# Side-chain swaps in a nanobody against a bacterial HPt domain-containing protein

The target, a bacterial HPt domain-containing protein: MPDEQEPVLNKQAALELCDDDEELFLEIVVAYLEDAIEHSRQLLFALEAGDAHEVEERAHALKGASANICAGPVREAALQLERAGRNKDLSQTPQLYKVFKKEFERLLEYLKSLPPPSEGG

The starting nanobody, numbered sequentially along its chain: QLQLVESGGGLVQAGGSMRLSCAASGFTNIISMGWHRQAPGKQRELVAKIDLTRPRYDDSVKGRFTISRDNTKNTVYLQMNSLKVEDTAVYYCAAGAIGDLILDTYWGQGTQVTVSS

Co-folded model of the target and the binder:
């Protein structure tokens, strides 16, 4: 049986938030990538330092930003890291970080395949 | 080994055209590629770039320069038309690439573009 997979990004929902403006959507996605990469760098530093508060804060930011572009799997991976930081239990965060990294890389692959904003024009 | 290789620079008369190429090798997650330039005594400035699929241009080159990429070769091109003496500069290829969730900017060696009057 085919395995039903949650989409790495719900493009229809994201475009509806942008009033179907594809150029605005791409602008928002580029801004998201810049912010998410910086928060991911800070998250890694926090994980290496064992700083649960910073893990929670960086993961919270990643969760919110990913939700804003309708990137469900990355959002969910960030949520698990946020919970670990909030609970001050970093024992499973190496595995949680691997999942987050995998989902973020899947999102990057999807985003690189998007058409230019004026393709239909 | 991560590498950006520029080609296409040289000498051209004002009003002429020139095409720069930049091929990237060894990268897996390039999210942006583009061109910066640096004239003598000036700061390096953005000329044009493609972020994911969105091209962006400095105002001084809009309508004269066109950036494009070959989706199959990790190669970006800069077509420069209606060249002016003030376009004289070293042109640097730049790539924004993600490795291990870290975004770094990588630079080529630069290629000289000289526009004579």
């Amino acid at each position: 049986m085919p395995d039903e997979q949650e989409p790495v990004l719900n493009k229809q929902a994201a475009l509806e938030l942008c009033d179907d403006d594809e150029e605005l959507f791409l602008e928002i996605v580029v801004a998201y990538l810049e912010d998410a990469i910086e928060h991911s760098r800070q998250l890694l530093f926090a994980l290496e330092a064992g700083d649960a508060h910073e893990v929670e804060e960086r993961a919270h930011a990643l969760k919110g930003a990913s939700a804003n572009i309708c990137a469900g799997p990355v959002r969910e991976a960030a949520l698990q890291l946020e919970r670990a930081g909030r609970n001050k239990d970093l024992s499973q965060t190496p595995q949680l970080y691997k999942v987050f990294k995998k989902e973020f890389e899947r999102l990057l692959e999807y985003l690189k395949s998007l058409p230019p904003p004026s393709e239909g024009g | 080994q991560l590498q950006l290789v520029e080609s296409g620079g040289g000498l051209v008369q004002a009003g002429g055209s020139m095409r720069l190429s930049c091929a990237a090798s060894g990268f897996t997650n390039i999210i942006s590629m583009g061109w910066h330039r640096q004239a003598p005594g000036k700061q390096r400035e953005l000329v044009a770039k493609i972020d994911l699929t969105r091209p962006r241009y400095d105002d001084s080159v809009k309508g004269r320069f066109t950036i494009s990429r070959d989706n199959t070769k990790n190669t970006v091109y800069l077509q420069m038309n209606s060249l002016k003496v003030e376009d004289t500069a070293v042109y640097y290829c730049a790539a924004g690439a993600i490795g291990d969730l870290i975004l770094d900017t990588y630079w080529g060696q630069g290629t000289q573009v000289t526009v004579s009057s």

All structures and outcomes here are computed predictions, and none comes from an experiment.

## T53→A

Where does the T53→A mutant stand relative to the starting design? It is predicted to be ahead, and becomes the best design so far.

In CDR2, T53 hydrogen-bonds to the backbone of target P115 and rests against P115 and P116. Alanine gives up the bond and keeps the P116 contact. This suggests that a hydroxyl, which is costly to take out of water, earns little beside this proline-rich loop.

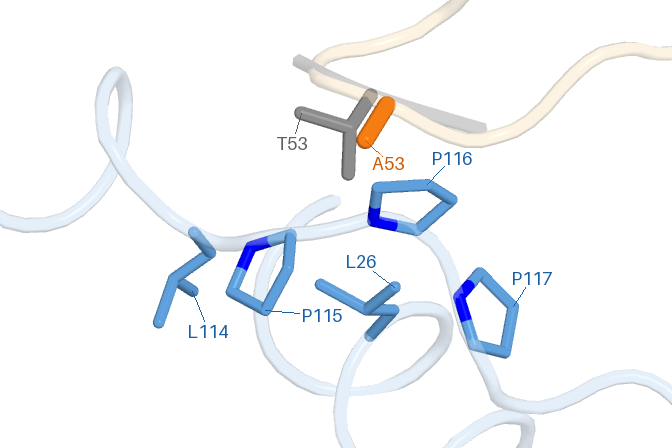
T53→A, with the old side chain gray, the new one orange, and target L26 and L114 to P117 blue. Each close-up shows one of several predicted models, with close polar atoms joined by dashes; only those that persist from model to model count as bonds in the text.

## N29→V, I98→L and D100→Y

Are N29→V, I98→L and D100→Y likely to reinforce the interaction? No, they are predicted to undermine it severely, and are dropped.

Before the swaps, binder N29 hydrogen-bonds to target K112, binder I98 lies against target I37 and L108, and binder D100 forms a salt bridge with target K101. The mutant cannot be placed reliably on the target. Removing the polar partners of these lysines is a plausible cause, but no swap can be singled out.

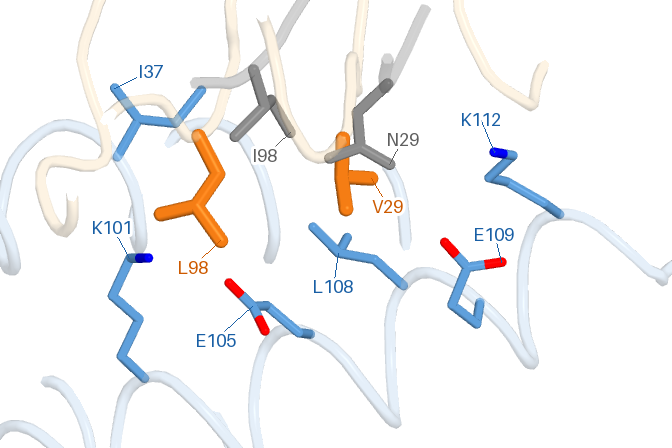
N29→V and I98→L, with target I37, K101, E105, L108, E109 and K112.

## I30→L

Does I30→L help, hurt or make no difference? The prediction is roughly neutral, so isoleucine stays.

In CDR1, I30 only grazes target K112, and leucine finds no lasting contact. Elsewhere, binder I31 gains contact with K112, binder D51 approaches the like-charged target E34, and binder R54 loses a salt bridge to target E23. These changes may be minor or may offset one another.

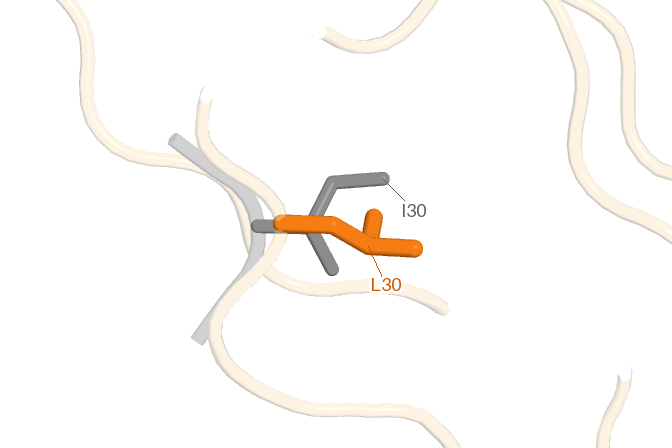
I30→L, with no target residue near enough to draw.

## I30→Q

Would swapping in I30→Q be an upgrade? No, it is a predicted downgrade, and is not kept.

Glutamine brushes target K112 just as isoleucine does. The salt bridge from binder R54 to target E23 disappears, but it also does so in the neutral leucine mutant, so the contacts do not explain the decline.

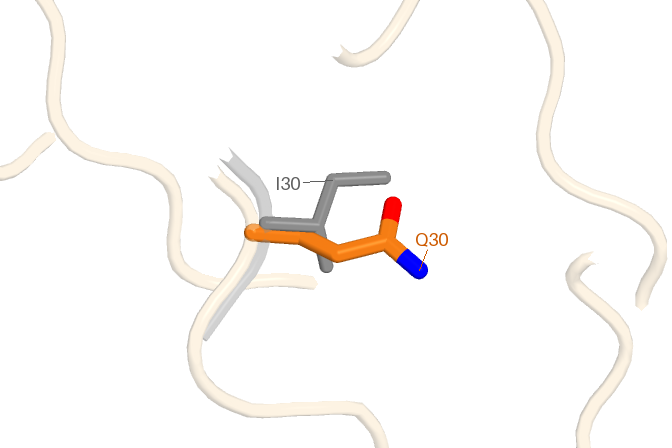
I30→Q, with no target residue within drawing range.

## N29→R, I31→A and I98→M

Is binding impaired by N29→R, I31→A and I98→M? Yes, predicted binding suffers badly, and the best design so far stands.

No dependable model of the complex emerges, leaving only the old contacts as clues. Arginine puts a positive charge where binder N29 bonds to the positive target K112. Alanine shortens binder I31, which lightly touches target L33 and L108, and methionine makes position 98 more flexible. Any of these could contribute.

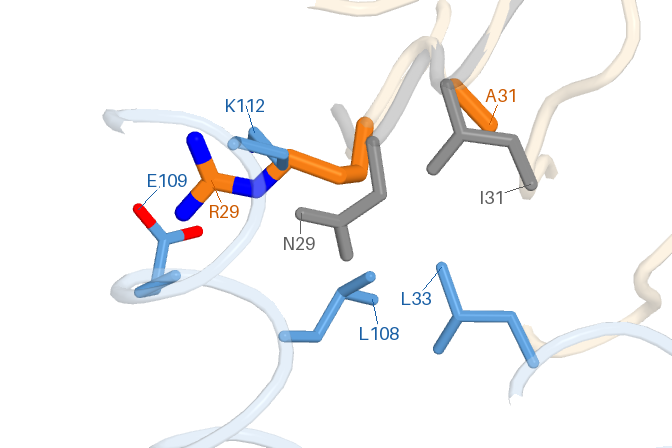
N29→R and I31→A laid onto the earlier design's pose, with target L33, L108, E109 and K112.

## I98→F

How does the I98→F mutant compare with the best design so far? It falls behind in the prediction and is set aside.

In CDR3, I98 touches target I37 and L108. Phenylalanine keeps L108 but trades I37 for F104, and contacts also change in the other binder loops, with D51 nearing target E34. The ring may be too bulky to fit without nudging its surroundings.

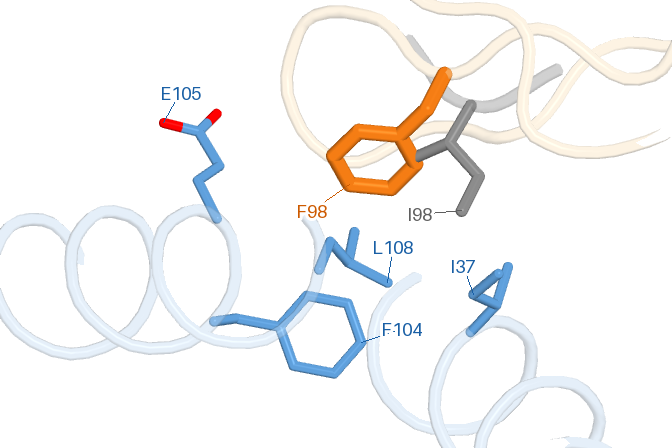
I98→F, with target I37, F104, E105 and L108.

## I30→L, R54→L and I98→V

Should I30→L, R54→L and I98→V strengthen the interaction? Yes, the predicted gain is large, and all three swaps carry forward.

Binder R54 forms salt bridges with target E23 and E27, whereas leucine lies along L26, E27 and V30 of the same helix. Covering that largely nonpolar patch may be worth more than ion pairs that compete with water. Binder V98 keeps target L108 but lets go of I37, and binder L30 only skims target K112. I30→L is neutral alone, which points toward the other swaps or the combination, without separating them.

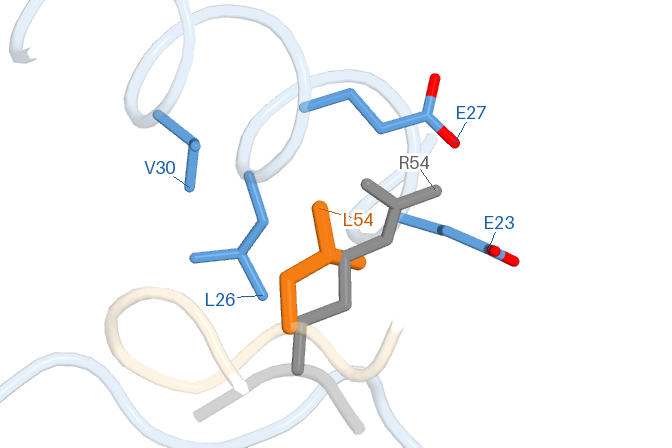
R54→L, with target E23, L26, E27 and V30.

## A53→V

Is A53→V helpful, harmful or neutral? It is predicted to be harmful, so alanine remains.

Valine adds target L26 and P115 to alanine's contact with P116, but binder I31 loses touch with target L33. A branched side chain here may prop the nanobody away from a better fit, which would also agree with alanine outperforming the similarly shaped threonine.

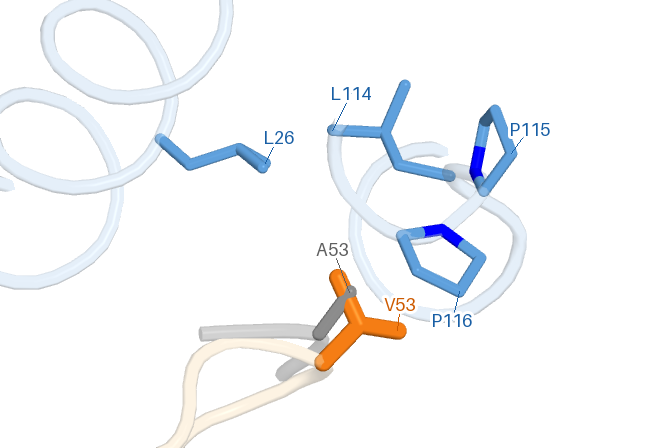
A53→V, with target L26, L114, P115 and P116.

## L52→M, A53→W and L103→R

Suppose L52→M, A53→W and L103→R go in together: is that an upgrade? No, it is a steep computed downgrade, and none is retained.

Binder M52 keeps target L33, L111 and K112 but loses V30. Binder W53 spreads over target L26 and L114 to P117, while binder I31 again parts from target L33. In CDR3, R103 hardly reaches target E34 and I37, whereas leucine sits against I37. Extra contact with the target's loop apparently fails to repay poorer packing on its helix, though the blame cannot be apportioned.

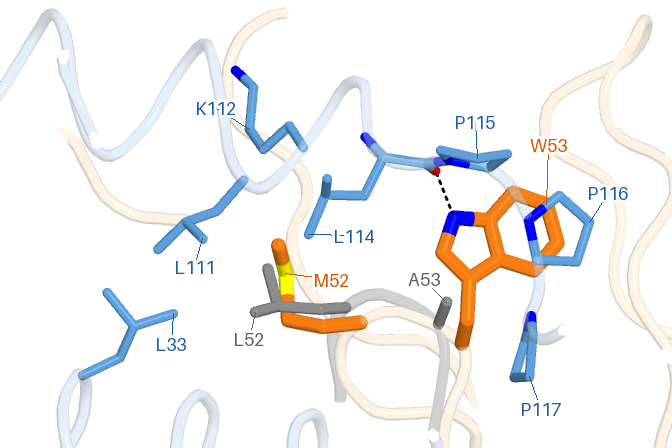
A53→W and L52→M, with target L33, L111, K112 and L114 to P117.

## D51→V

Does D51→V impair binding? No, predicted binding is preserved, but without a gain the swap is not adopted.

Binder D51 touches target V30 and sits near the negative E34. Valine keeps the V30 contact and removes the like-charge pairing, while binder L103 slips off target I37. Either the repulsion is mild, or relieving it is offset by the lost packing.

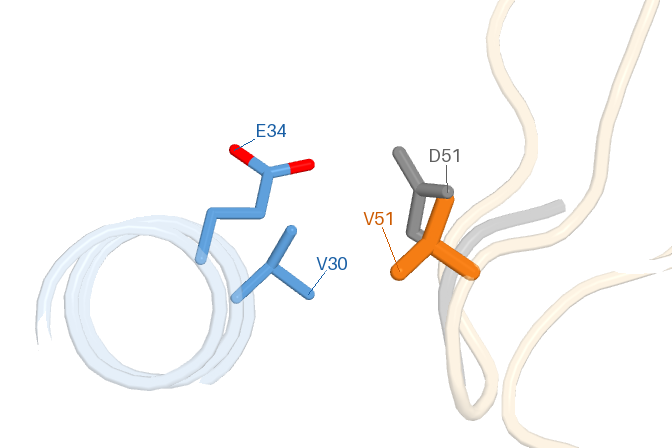
D51→V, with target V30 and E34.

## I31→V, A97→T and L103→Y

Where do I31→V, A97→T and L103→Y leave the nanobody relative to the best design so far? They put it ahead in the prediction, and this mutant takes over.

Binder V31 holds target L33 and K112 but releases L108. Binder Y103 lies against target I37 as leucine does, and position 97 makes no persistent contact before or after. Meanwhile binder A53 reaches target L26, and binder V98 gains target I37. The interface may be settling more snugly, although the credit belongs to the swaps as a group.

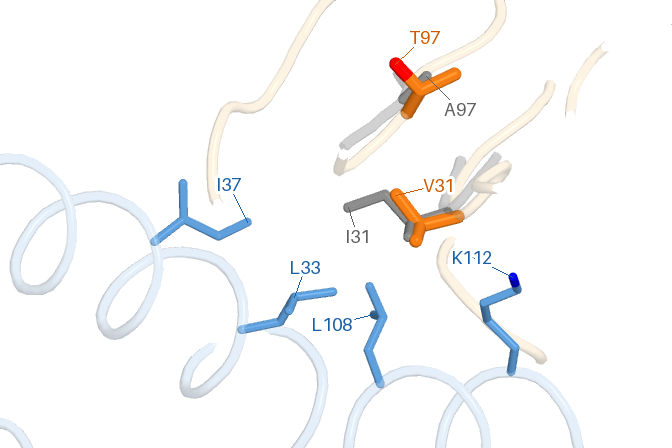
I31→V and A97→T, with target L33, I37, L108 and K112.

## V31→E, D51→L and L54→R

Is the interaction likely to be reinforced by V31→E, D51→L and L54→R? No, it is expected to be greatly weakened, and the swaps are discarded.

The mutant's position on the target is too uncertain to read contacts from. Glutamate brings a charge to where binder V31 meets the nonpolar target L33, and arginine replaces the leucine that covers target L26 and V30. Both could be costly, as could the leucine at binder position 51.

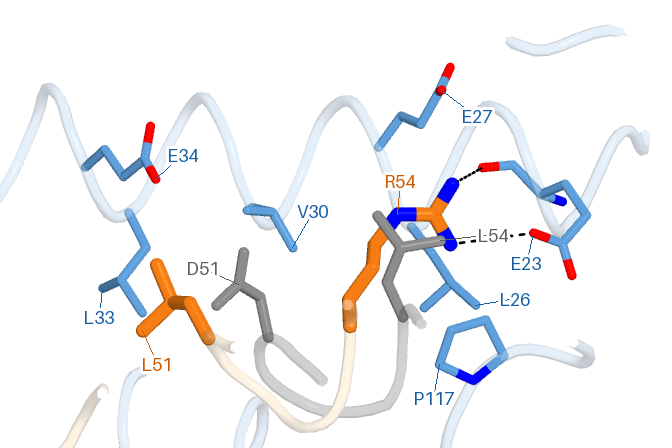
L54→R and D51→L, with target residues including E23, L26, E27, V30 and E34.

## L30→I

Does L30→I help, hurt or leave things alone? It is computed to be about neutral, so leucine stays.

Either side chain makes only glancing contact with target K112. This mirrors the earlier I30→L mutant and suggests that this peripheral binder position does not distinguish between the isomers.

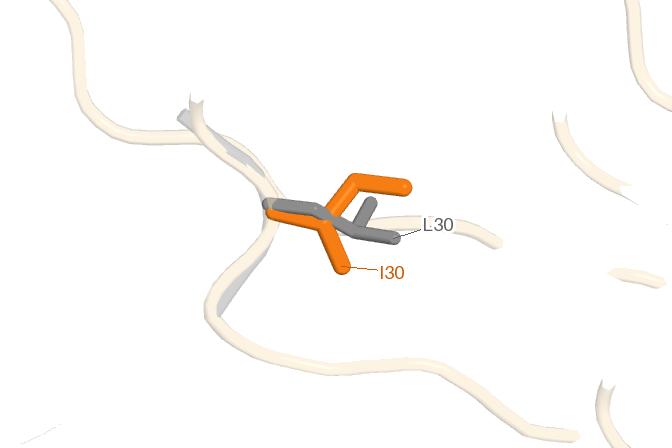
L30→I, with no target residue close enough to appear.

## D51→F, L52→Y and L101→W

Would D51→F, L52→Y and L101→W amount to an upgrade? No, the prediction is a major downgrade, and the best design so far is unchanged.

The nanobody shifts on the target. Binder F51 extends from target V30 to L33 and E34, while binder Y52 keeps target L33 but exchanges V30, L111 and K112 for I37 and L108. Binder L101 nestles among target S40, F100, K101 and F104; tryptophan leaves K101, adds I37, R41 and L44, and hydrogen-bonds to target Y97.

Binder K49 gains a salt bridge to target E34, but binder V31 loses target L33 and K112, and binder A53 loses target L26. Together the rings seem to force a poorer seating, despite their new contacts.

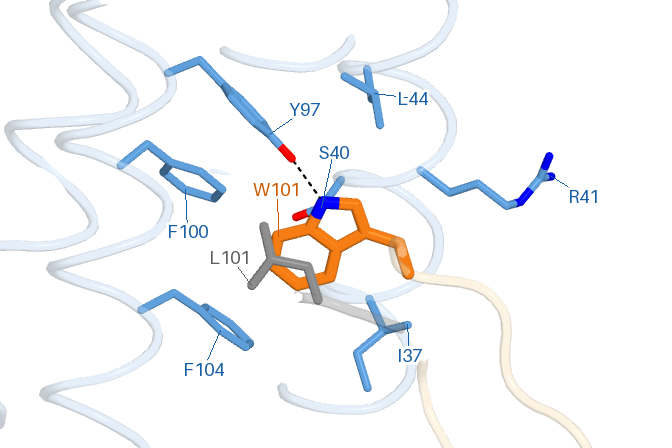
L101→W, with target I37, S40, R41, L44, Y97, F100 and F104.

## V31→W

Is binding weakened by V31→W? Yes, modelled binding drops sharply, and valine is kept.

Valine touches target L33 and K112, whereas tryptophan retains only L33, and binder A53 comes away from target L26. Since the smaller isoleucine and valine are both accommodated, the likely problem is a lack of room.

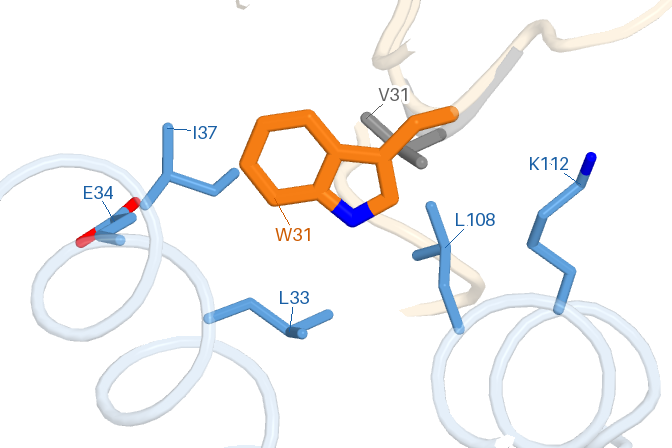
V31→W, with target L33, E34, I37, L108 and K112.

## L30→Y, D51→F and L54→H

Where does a mutant with L30→Y, D51→F and L54→H stand? It is predicted to trail far behind the best design so far, and is not carried forward.

No trustworthy binding arrangement is found. Histidine is more polar than the leucine lying on target L26, E27 and V30, phenylalanine may crowd target V30 and E34, and tyrosine adds bulk at the rim. Both mutants containing D51→F fare very poorly, but neither tests it alone.

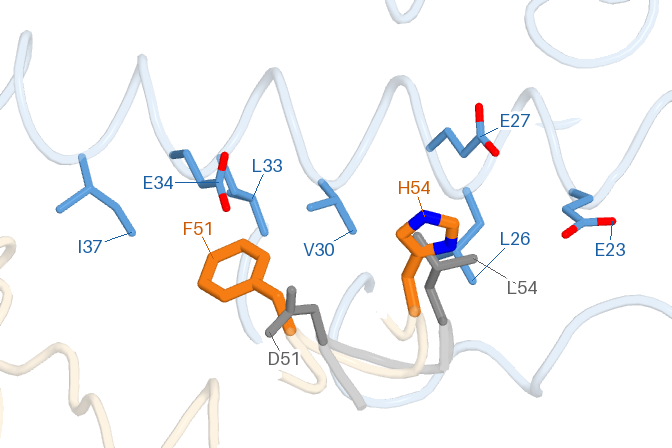
L54→H and D51→F, with target residues including L26, E27, V30, L33 and E34.

## The design with I30→L, I31→V, T53→A, R54→L, A97→T, I98→V and L103→Y

The best design overall, predicted to be far better than the start, is: QLQLVESGGGLVQAGGSMRLSCAASGFTNLVSMGWHRQAPGKQRELVAKIDLALPRYDDSVKGRFTISRDNTKNTVYLQMNSLKVEDTAVYYCAAGTVGDLIYDTYWGQGTQVTVSS

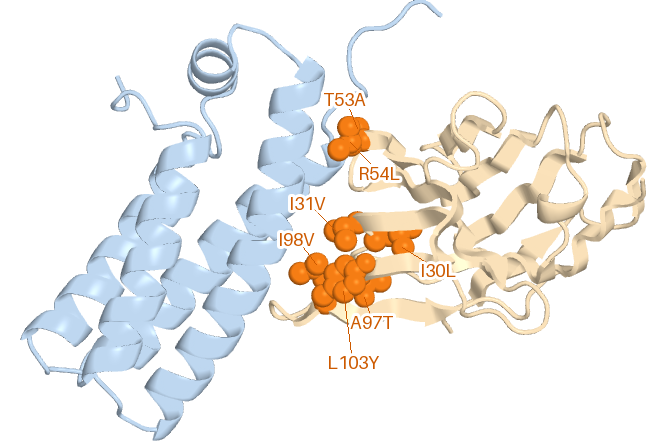
The whole final complex, with the target pale blue, the binder pale orange and side chains that differ from the start as orange spheres.

What does this target want from a binder? The predictions favor compact nonpolar side chains against its helices. In CDR2, that means L52 on target V30, L33, L111 and K112, binder L54 on target L26, E27 and V30, and a small binder A53 beside the target's prolines. In CDR1, V31 suits target L33 and K112. In CDR3, V98 and Y103 share target I37, while binder L101 sits by target F100 and F104.

Polar contacts accompany this packing. The backbone of binder T28 hydrogen-bonds to target K112, and binder R56 and D100 form salt bridges with target E34 and K101 respectively, though none of these is tested alone. Binder position 30 accepts leucine or isoleucine, and position 51 aspartate or valine.

The predictions argue against glutamine at binder position 30, tryptophan at 31, phenylalanine at 98, and threonine or valine at 53. Less certainly, because the swaps come in groups, they discourage replacing N29 or D100, placing charges at 31, 54 or 103, and putting aromatic rings at 51 to 54 or 101. Larger side chains often touch more of this target, yet the favored designs are those that appear to let the loops settle together.